# Side-chain swaps in a minibinder against an HtaA domain-containing protein

The target was an HtaA domain-containing protein from Actinomycetes: MTENSNPTILSWSVKESLLQYVRALGEISYASGLVELGDELVWPLASDHHDADGVRIAEFSGAIHLRAHDGLLDIVIADPEVRVNETQGQLSVRTALDAPERVVIATLDGIESSASVLRAEVQVTAAGSAVFGANYPSGTRLSPLTIGSDRN

The starting design was a helical minibinder of 66 residues: VEEEIREARRFLEELARRGIREVVAKHRRVFEEAAGMGPEAQRRRLRKLKGALRFSLMVAEDEARR

Modelled complex:
Amino acid sequence: MTENSNPTILSWSVKESLLQYVRALGEISYASGLVELGDELVWPLASDHHDADGVRIAEFSGAIHLRAHDGLLDIVIADPEVRVNETQGQLSVRTALDAPERVVIATLDGIESSASVLRAEVQVTAAGSAVFGANYPSGTRLSPLTIGSDRN
Amino acid sequence: VEEEIREARRFLEELARRGIREVVAKHRRVFEEAAGMGPEAQRRRLRKLKGALRFSLMVAEDEARR
Repeated sequence: MTENSNPTILSWSVKESLLQYVRALGEISYASGLVELGDELVWPLASDHHDADGVRIAEFSGAIHLRAHDGLLDIVIADPEVRVNETQGQLSVRTALDAPERVVIATLDGIESSASVLRAEVQVTAAGSAVFGANYPSGTRLSPLTIGSDRN
Repeated sequence: VEEEIREARRFLEELARRGIREVVAKHRRVFEEAAGMGPEAQRRRLRKLKGALRFSLMVAEDEARR
């Protein structure tokens, strides 16, 4: 297999300006296989399949914990799941490391697909706004995401 | 302490004027809880509150430019 060592990953930095802020004035923790490569976050694939309606369901592992101002800013994003078709999709996450509940924090649009890579724009939902402490109203653009493998 | 109280109140009022009510409501409770702390703990908590509110205002200002 060409580039067999290039597994499917999620590249998604949540919100770059938020990460920059918390790096400067707070602390960031990574867990469950999430790694920082350059200026991007890379989330390992857990599963990737299509349902009966042809919707792609890709599940990733990883967790990031952003904390600042003695816990007044305190955000957990874990185990993102992408459900997407050719034109739109949803991004859901767990918001606590010890609970299974998922929140659909964003919708996906501007979807661009090739044989090995999917890229999408990411916009916060109302439920997602609450996860970010209401700092990002519904419709706010988060970092774009890319699902795929490096085929360079 | 009086300066920290005044500054936190000013930021809360500015966010409220901008209609960012959920952020204001979330942090108003922090402000009210601080009143029950000893002076040093209150000052420390209000400084952290000011930082969090300044962040929220910065985000609001950046969004307004777009």

The site on the target comprised helix residues Ser17, Leu18, Tyr21 and Ser129, strand residue Leu73, and loop residues Lys15, His69, Asp70, Leu72, Gly133 to Pro137, and Thr140. All structures and binding changes described here were computed, and none was measured at the bench.

Each candidate was made from the best design so far, called the parent. The starting design, the first parent, could not be placed reliably on the target.

## V23H

Benchmarked against the parent, the V23H candidate ranked lower for predicted binding. The swap put a larger, polar imidazole ring in place of a small hydrophobic side chain in the binder's second helix. Neither design had a dependable pose, so contacts could not explain the result, and valine was retained.

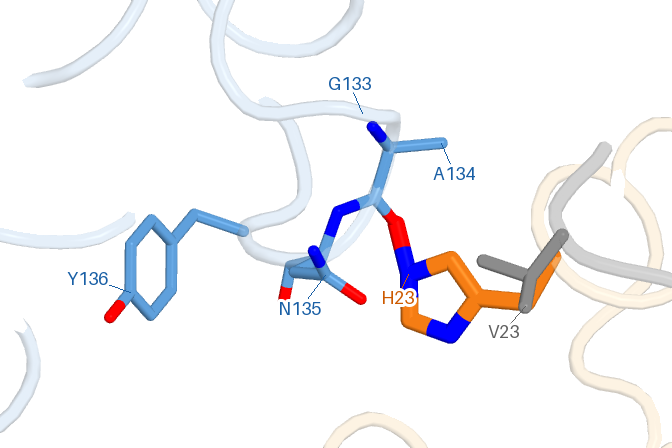
V23H, with the old side chain in gray, the new one in orange, and target residues Gly133, Ala134, Asn135 and Tyr136 in blue. The close-ups each come from a single predicted structure, whose polar contacts are dashed; the text follows the consensus of the predictions, so the two can differ.

## R45L and V59L

R45L and V59L, when placed in the parent, shifted predicted binding unfavorably. Both lay in the binder's third helix, where one removed a positive charge and the other lengthened a hydrophobic side chain. The binding mode remained uncertain, and the pair was dropped without either swap being tested alone.

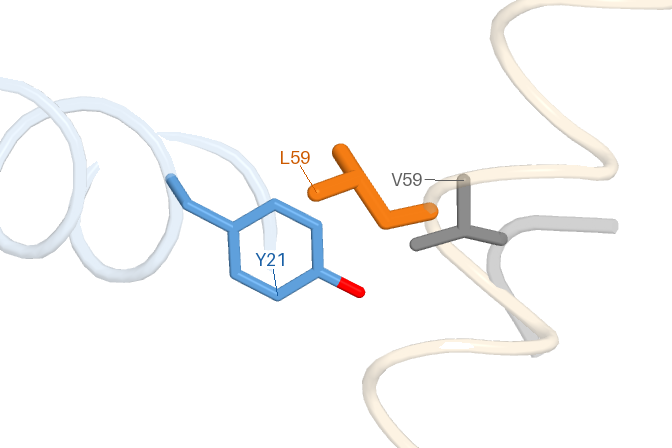
V59L near target Tyr21, with the parent laid onto the candidate's pose.

## K26E and V59I

Relative to the parent, K26E with V59I made a poorer predicted binder. The first reversed a charge in the binder's second helix, while the second added a carbon at position 59 and preserved valine's branching near the backbone. No trustworthy contacts distinguished their effects, and neither was kept.

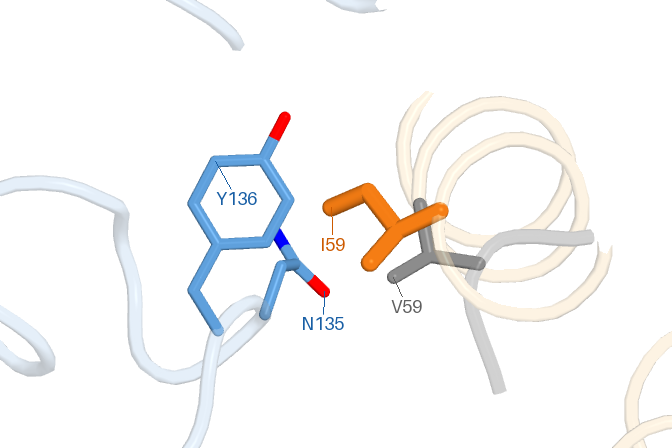
V59I beside target Asn135 and Tyr136.

## F55A

With F55A on the binder, predicted binding went down from the parent's level. Alanine suits a helix, but the swap stripped an aromatic ring from the third helix. A loss of hydrophobic surface was a plausible cause, although no reliable pose was available to confirm it. Phenylalanine stayed.

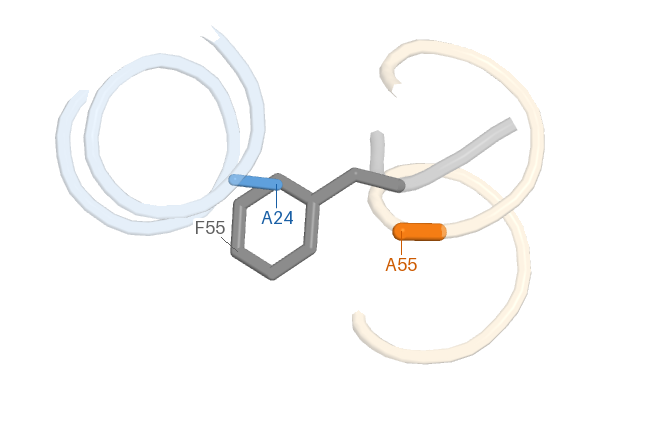
F55A near target Ala24, with the parent superimposed on the candidate's pose.

## R45I and F55L

The candidate carrying R45I and F55L ranked below the parent for predicted binding. In the binder's third helix, a long cationic side chain became a branched hydrophobic one, and a flat ring became a smaller aliphatic group. The placement was too uncertain to attribute the decline, and both swaps were discarded.

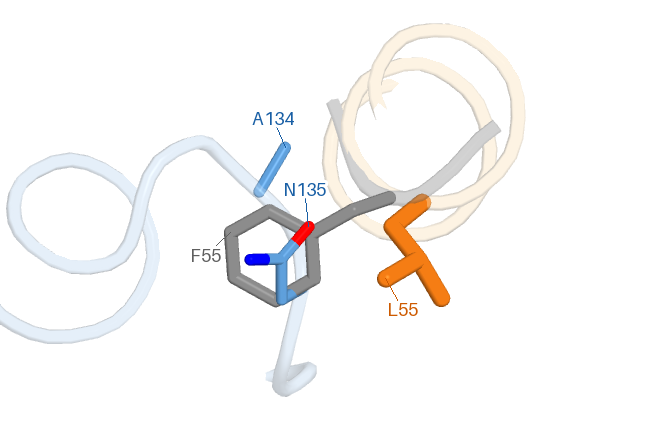
F55L with target Ala134 and Asn135, the parent overlaid on the candidate's pose.

## H27I and V59T

Introducing H27I and V59T into the parent moved computed binding in an unfavorable direction. Binder position 27, in the second helix, became more hydrophobic, while position 59 kept roughly its shape but exchanged a methyl for a hydroxyl. The interface was unresolved and offered no explanation, and the parent was left unchanged.

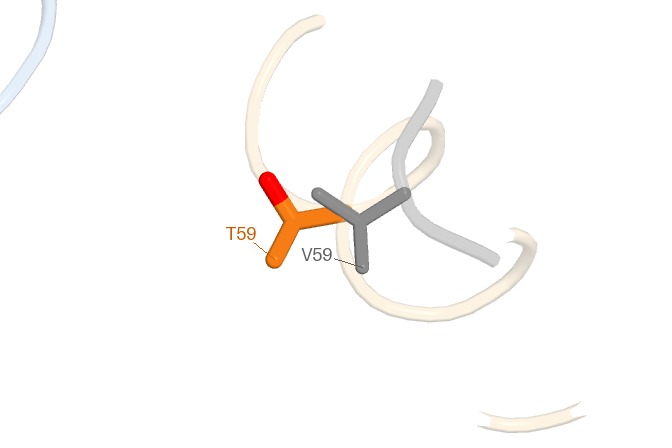
V59T, with the parent laid onto the candidate's pose and no target residue near enough to draw.

## E22D and V30M

Compared with the parent, E22D and V30M together gave a design expected to bind less well. Both altered the binder's second helix, shortening an acidic side chain and replacing a compact valine with flexible methionine. Aspartate favors helices less than glutamate does, which may have contributed, but its effect was not isolated and the pose was unreliable. Neither swap went forward.

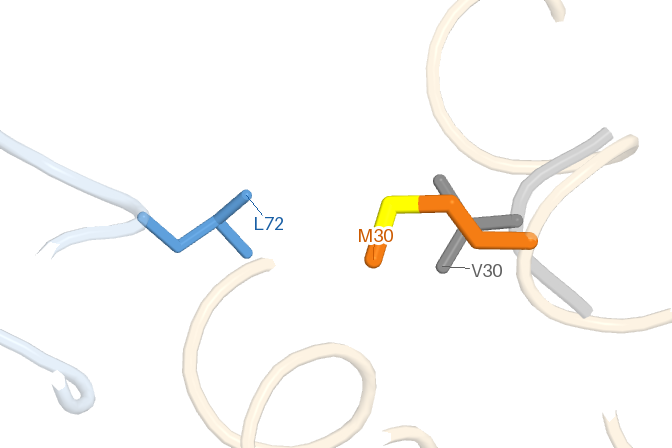
V30M near target Leu72, with the parent superimposed on the candidate's pose.

## V30L

V30L on the binder lowered predicted binding against the parent. Leucine kept this second-helix position hydrophobic and is generally more comfortable in a helix than valine, so size or shape may have been the difficulty. No well-defined complex supported that inference. Valine was retained.

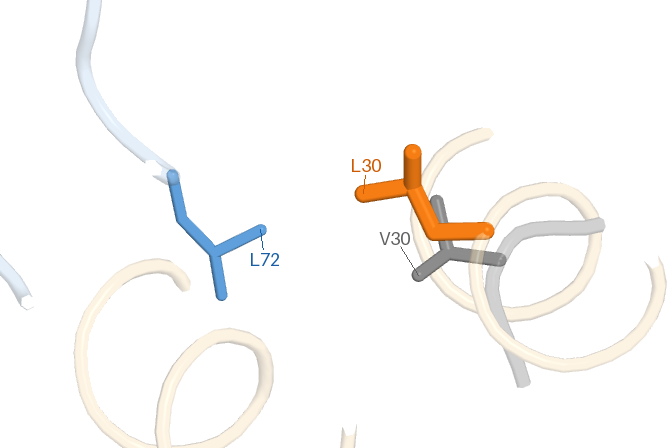
V30L beside target Leu72, the parent overlaid on the candidate's pose.

## R45H and M58R

Set against the parent, the R45H and M58R candidate ranked lower for modelled binding. Together the swaps moved a positive charge along the binder's third helix, from position 45 to 58, at the expense of a hydrophobic methionine. Without a settled pose the cause remained open, and the pair was set aside.

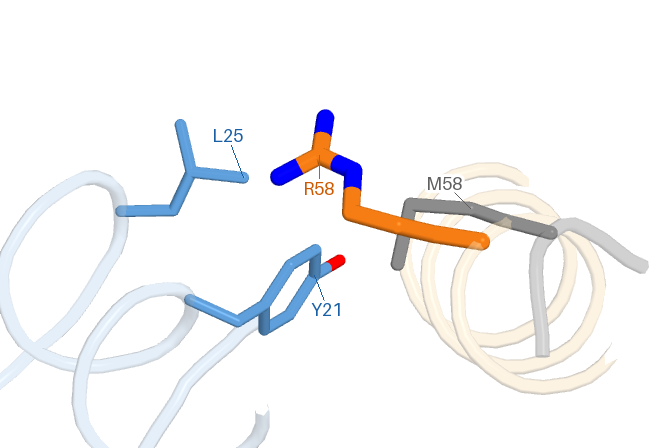
M58R with target Tyr21 and Leu25.

## S56T

S56T, once placed in the parent, shifted predicted binding for the worse. Threonine preserved the hydroxyl at this third-helix position but added a methyl close to the backbone. Crowding or a less favorable helix could have been responsible, though the uncertain pose established neither. Serine stayed.

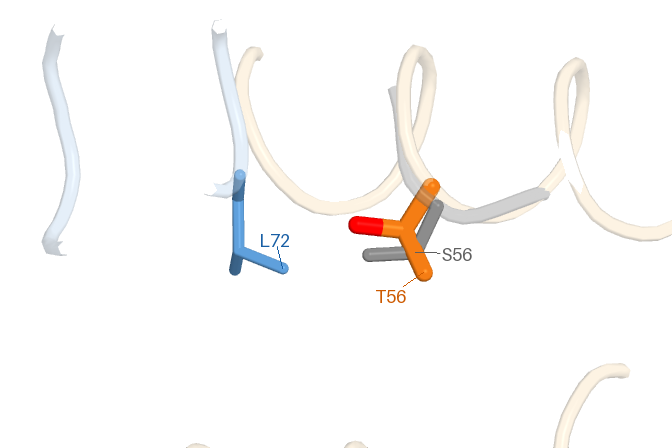
S56T near target Leu72, with the parent laid onto the candidate's pose.

## E22Y and L49W

Relative to the parent, E22Y and L49W yielded a weaker predicted binder. Bulky aromatics replaced an acidic residue in the binder's second helix and a leucine in its third. The added surface brought no convincing placement on the target, and both swaps were dropped with their separate effects unknown.

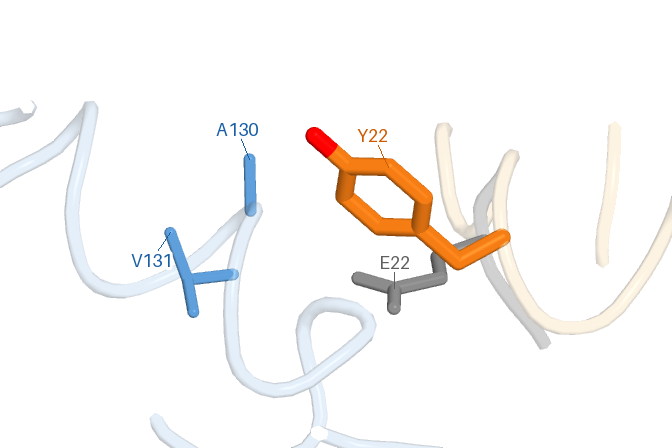
E22Y with target Ala130 and Val131, the parent superimposed on the candidate's pose.

## V23F and A52N

With V23F and A52N on the binder, computed binding fell below the parent's. One introduced a large ring in the second helix, and the other replaced a methyl with a polar amide in the third. Either could have hindered a close fit, but there were no dependable contacts to judge by. Neither was kept.

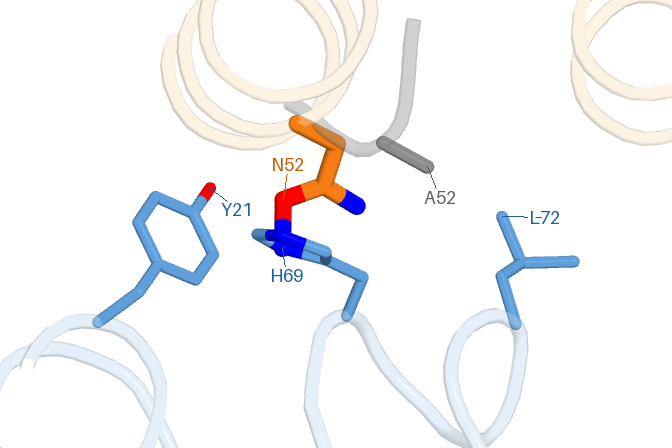
A52N among target Tyr21, His69 and Leu72.

## K48A and D62E

Benchmarked against the parent, the K48A and D62E candidate ranked far higher for predicted binding. Unlike the parent, it took up a well-defined position on the target. In the binder's third helix, Ala48 rested against target His69, whereas Glu62 made no consistent contact with the target.

Removing a long, charged lysine may have let the helix approach the target loop around His69, and both new residues also favor helices more than those they replaced. Because the swaps came together, neither could be credited alone. This candidate became the parent.

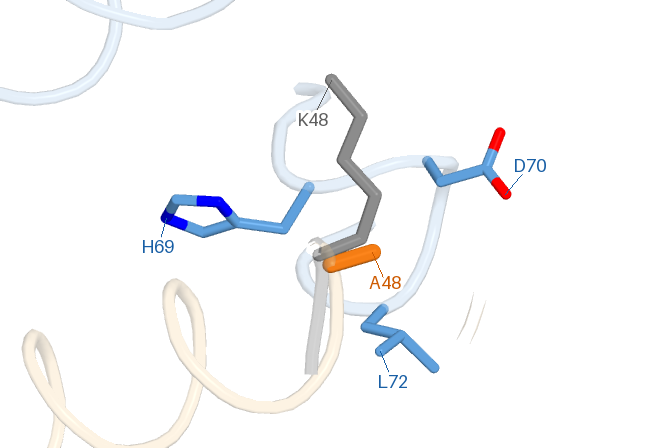
K48A with target His69, Asp70 and Leu72.

## K50L

K50L, when placed in the new parent, shifted predicted binding favorably. Neither lysine nor leucine at this third-helix position touched the target consistently, so direct contact did not explain the gain. Elsewhere, binder Glu62 acquired a hydrogen bond to target Ser17, while binder Arg45 lost one to the backbone of target Asp70. Leucine may have altered the binder's own packing and thereby its seating. The swap was carried forward.

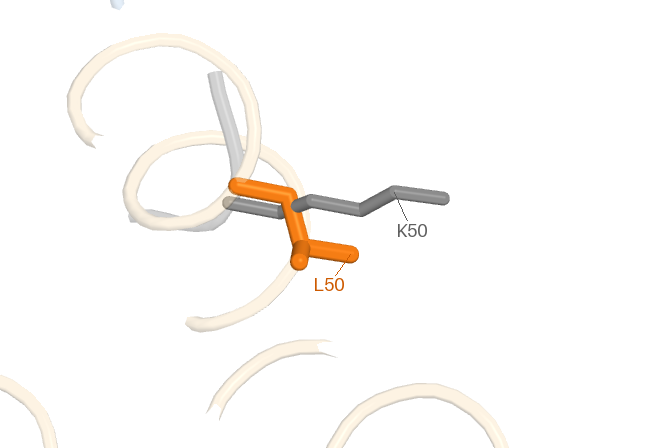
K50L, with no target residue close enough to be shown.

## I20M

Relative to the parent, I20M made a better predicted binder. In this binder loop, isoleucine had only grazed target Ala134, whereas methionine lay against target Pro137. Its longer, unbranched side chain probably reached the nonpolar proline ring more easily. The swap joined the parent.

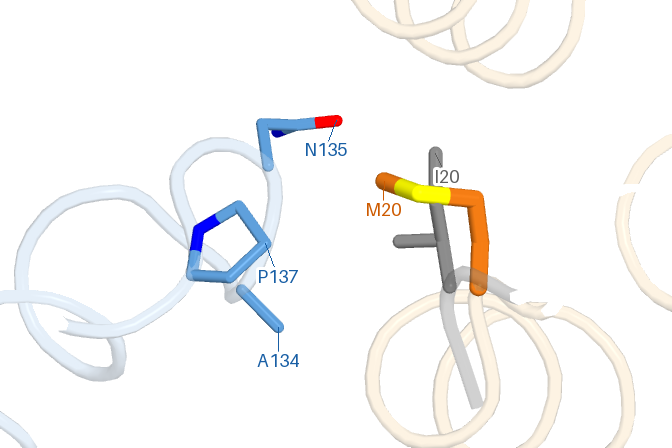
I20M with target Ala134, Asn135 and Pro137.

## F55D

F55D on the binder sent predicted binding far below the parent's. Binder Phe55 had nestled among target Leu18, Tyr21, Leu73 and Asn135, but with aspartate the binder could no longer be placed reliably. A short carboxylate presumably could neither fill this largely hydrophobic pocket nor repay the cost of shedding water. Phenylalanine was retained.

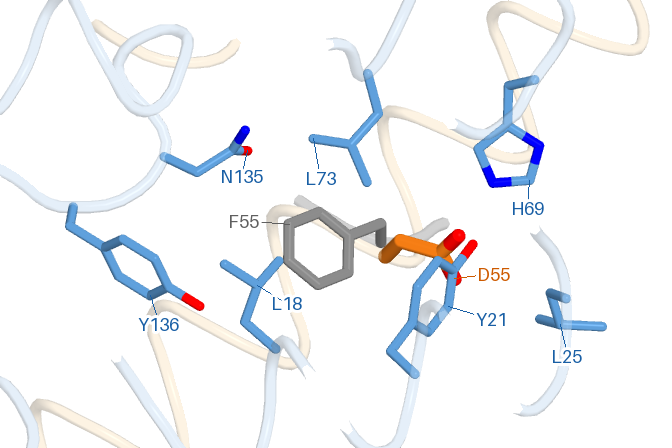
F55D, with the candidate laid onto the parent's pose among target Leu18, Tyr21, Leu25, His69, Leu73, Asn135 and Tyr136.

## The design combining I20M, K48A, K50L and D62E

The best design ranked far above the start for predicted binding and had a confidently modelled interface.

Its sequence was: VEEEIREARRFLEELARRGMREVVAKHRRVFEEAAGMGPEAQRRRLRALLGALRFSLMVAEEEARR

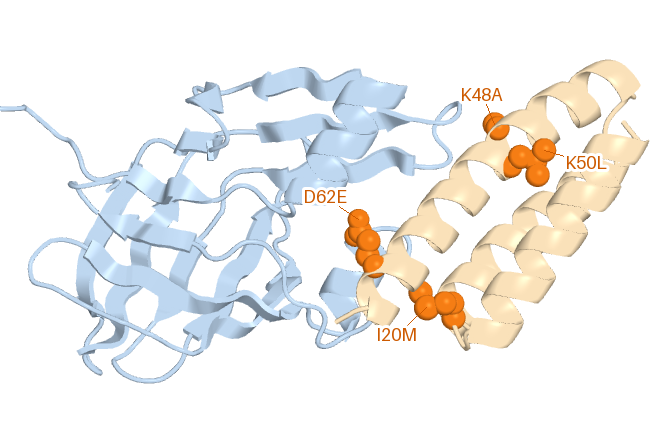
The whole complex, with the target in pale blue, the binder in pale orange, and the I20M, K48A, K50L and D62E side chains as orange spheres.

## What the predictions favored at this site

The binder's third helix carried most of the modelled interface. The predictions favored a large aromatic residue at binder position 55, where phenylalanine met target Leu18, Tyr21, Leu73 and Asn135. Alanine and aspartate each fared worse there, as did leucine within a pair. Nearby, hydrophobic binder residues Met58 and Val59 leaned on target Tyr21 and Tyr136, respectively. Every candidate altering them lost ground, though always with a second swap present.

Small side chains appeared to suit the surface around target His69. Binder Ala48 touched target His69 and Asp70, binder Ala52 met target His69 and Leu72, and the backbone of binder Gly51 hydrogen-bonded to target Tyr21 and His69. Target Leu72 was further covered by binder Val30, Arg45 and Leu49. Along the other target loop, binder Lys26, Val23 and Met20 contacted target Gly133, Ala134 and Pro137, respectively, with flexible methionine preferred to isoleucine at position 20.

Polar contacts completed the interface. Binder Ser56 and Glu62 hydrogen-bonded to target Asn135 and Ser17, respectively, and binder Glu63 formed a salt bridge with target Lys15. Binder Arg66 also lay near that lysine, a possible repulsion that went untested.

Overall, the predictions favored a binder with an aromatic anchor at 55, small residues at 48, 51 and 52, methionine at 20, and leucine at 50 away from direct contact. They argued against shrinking or charging the anchor, and against even the modest enlargement of Val30 to leucine or Ser56 to threonine, or a histidine at 23. Those three swaps were tested only in a parent without a reliable pose, so their lessons are less certain for the final design.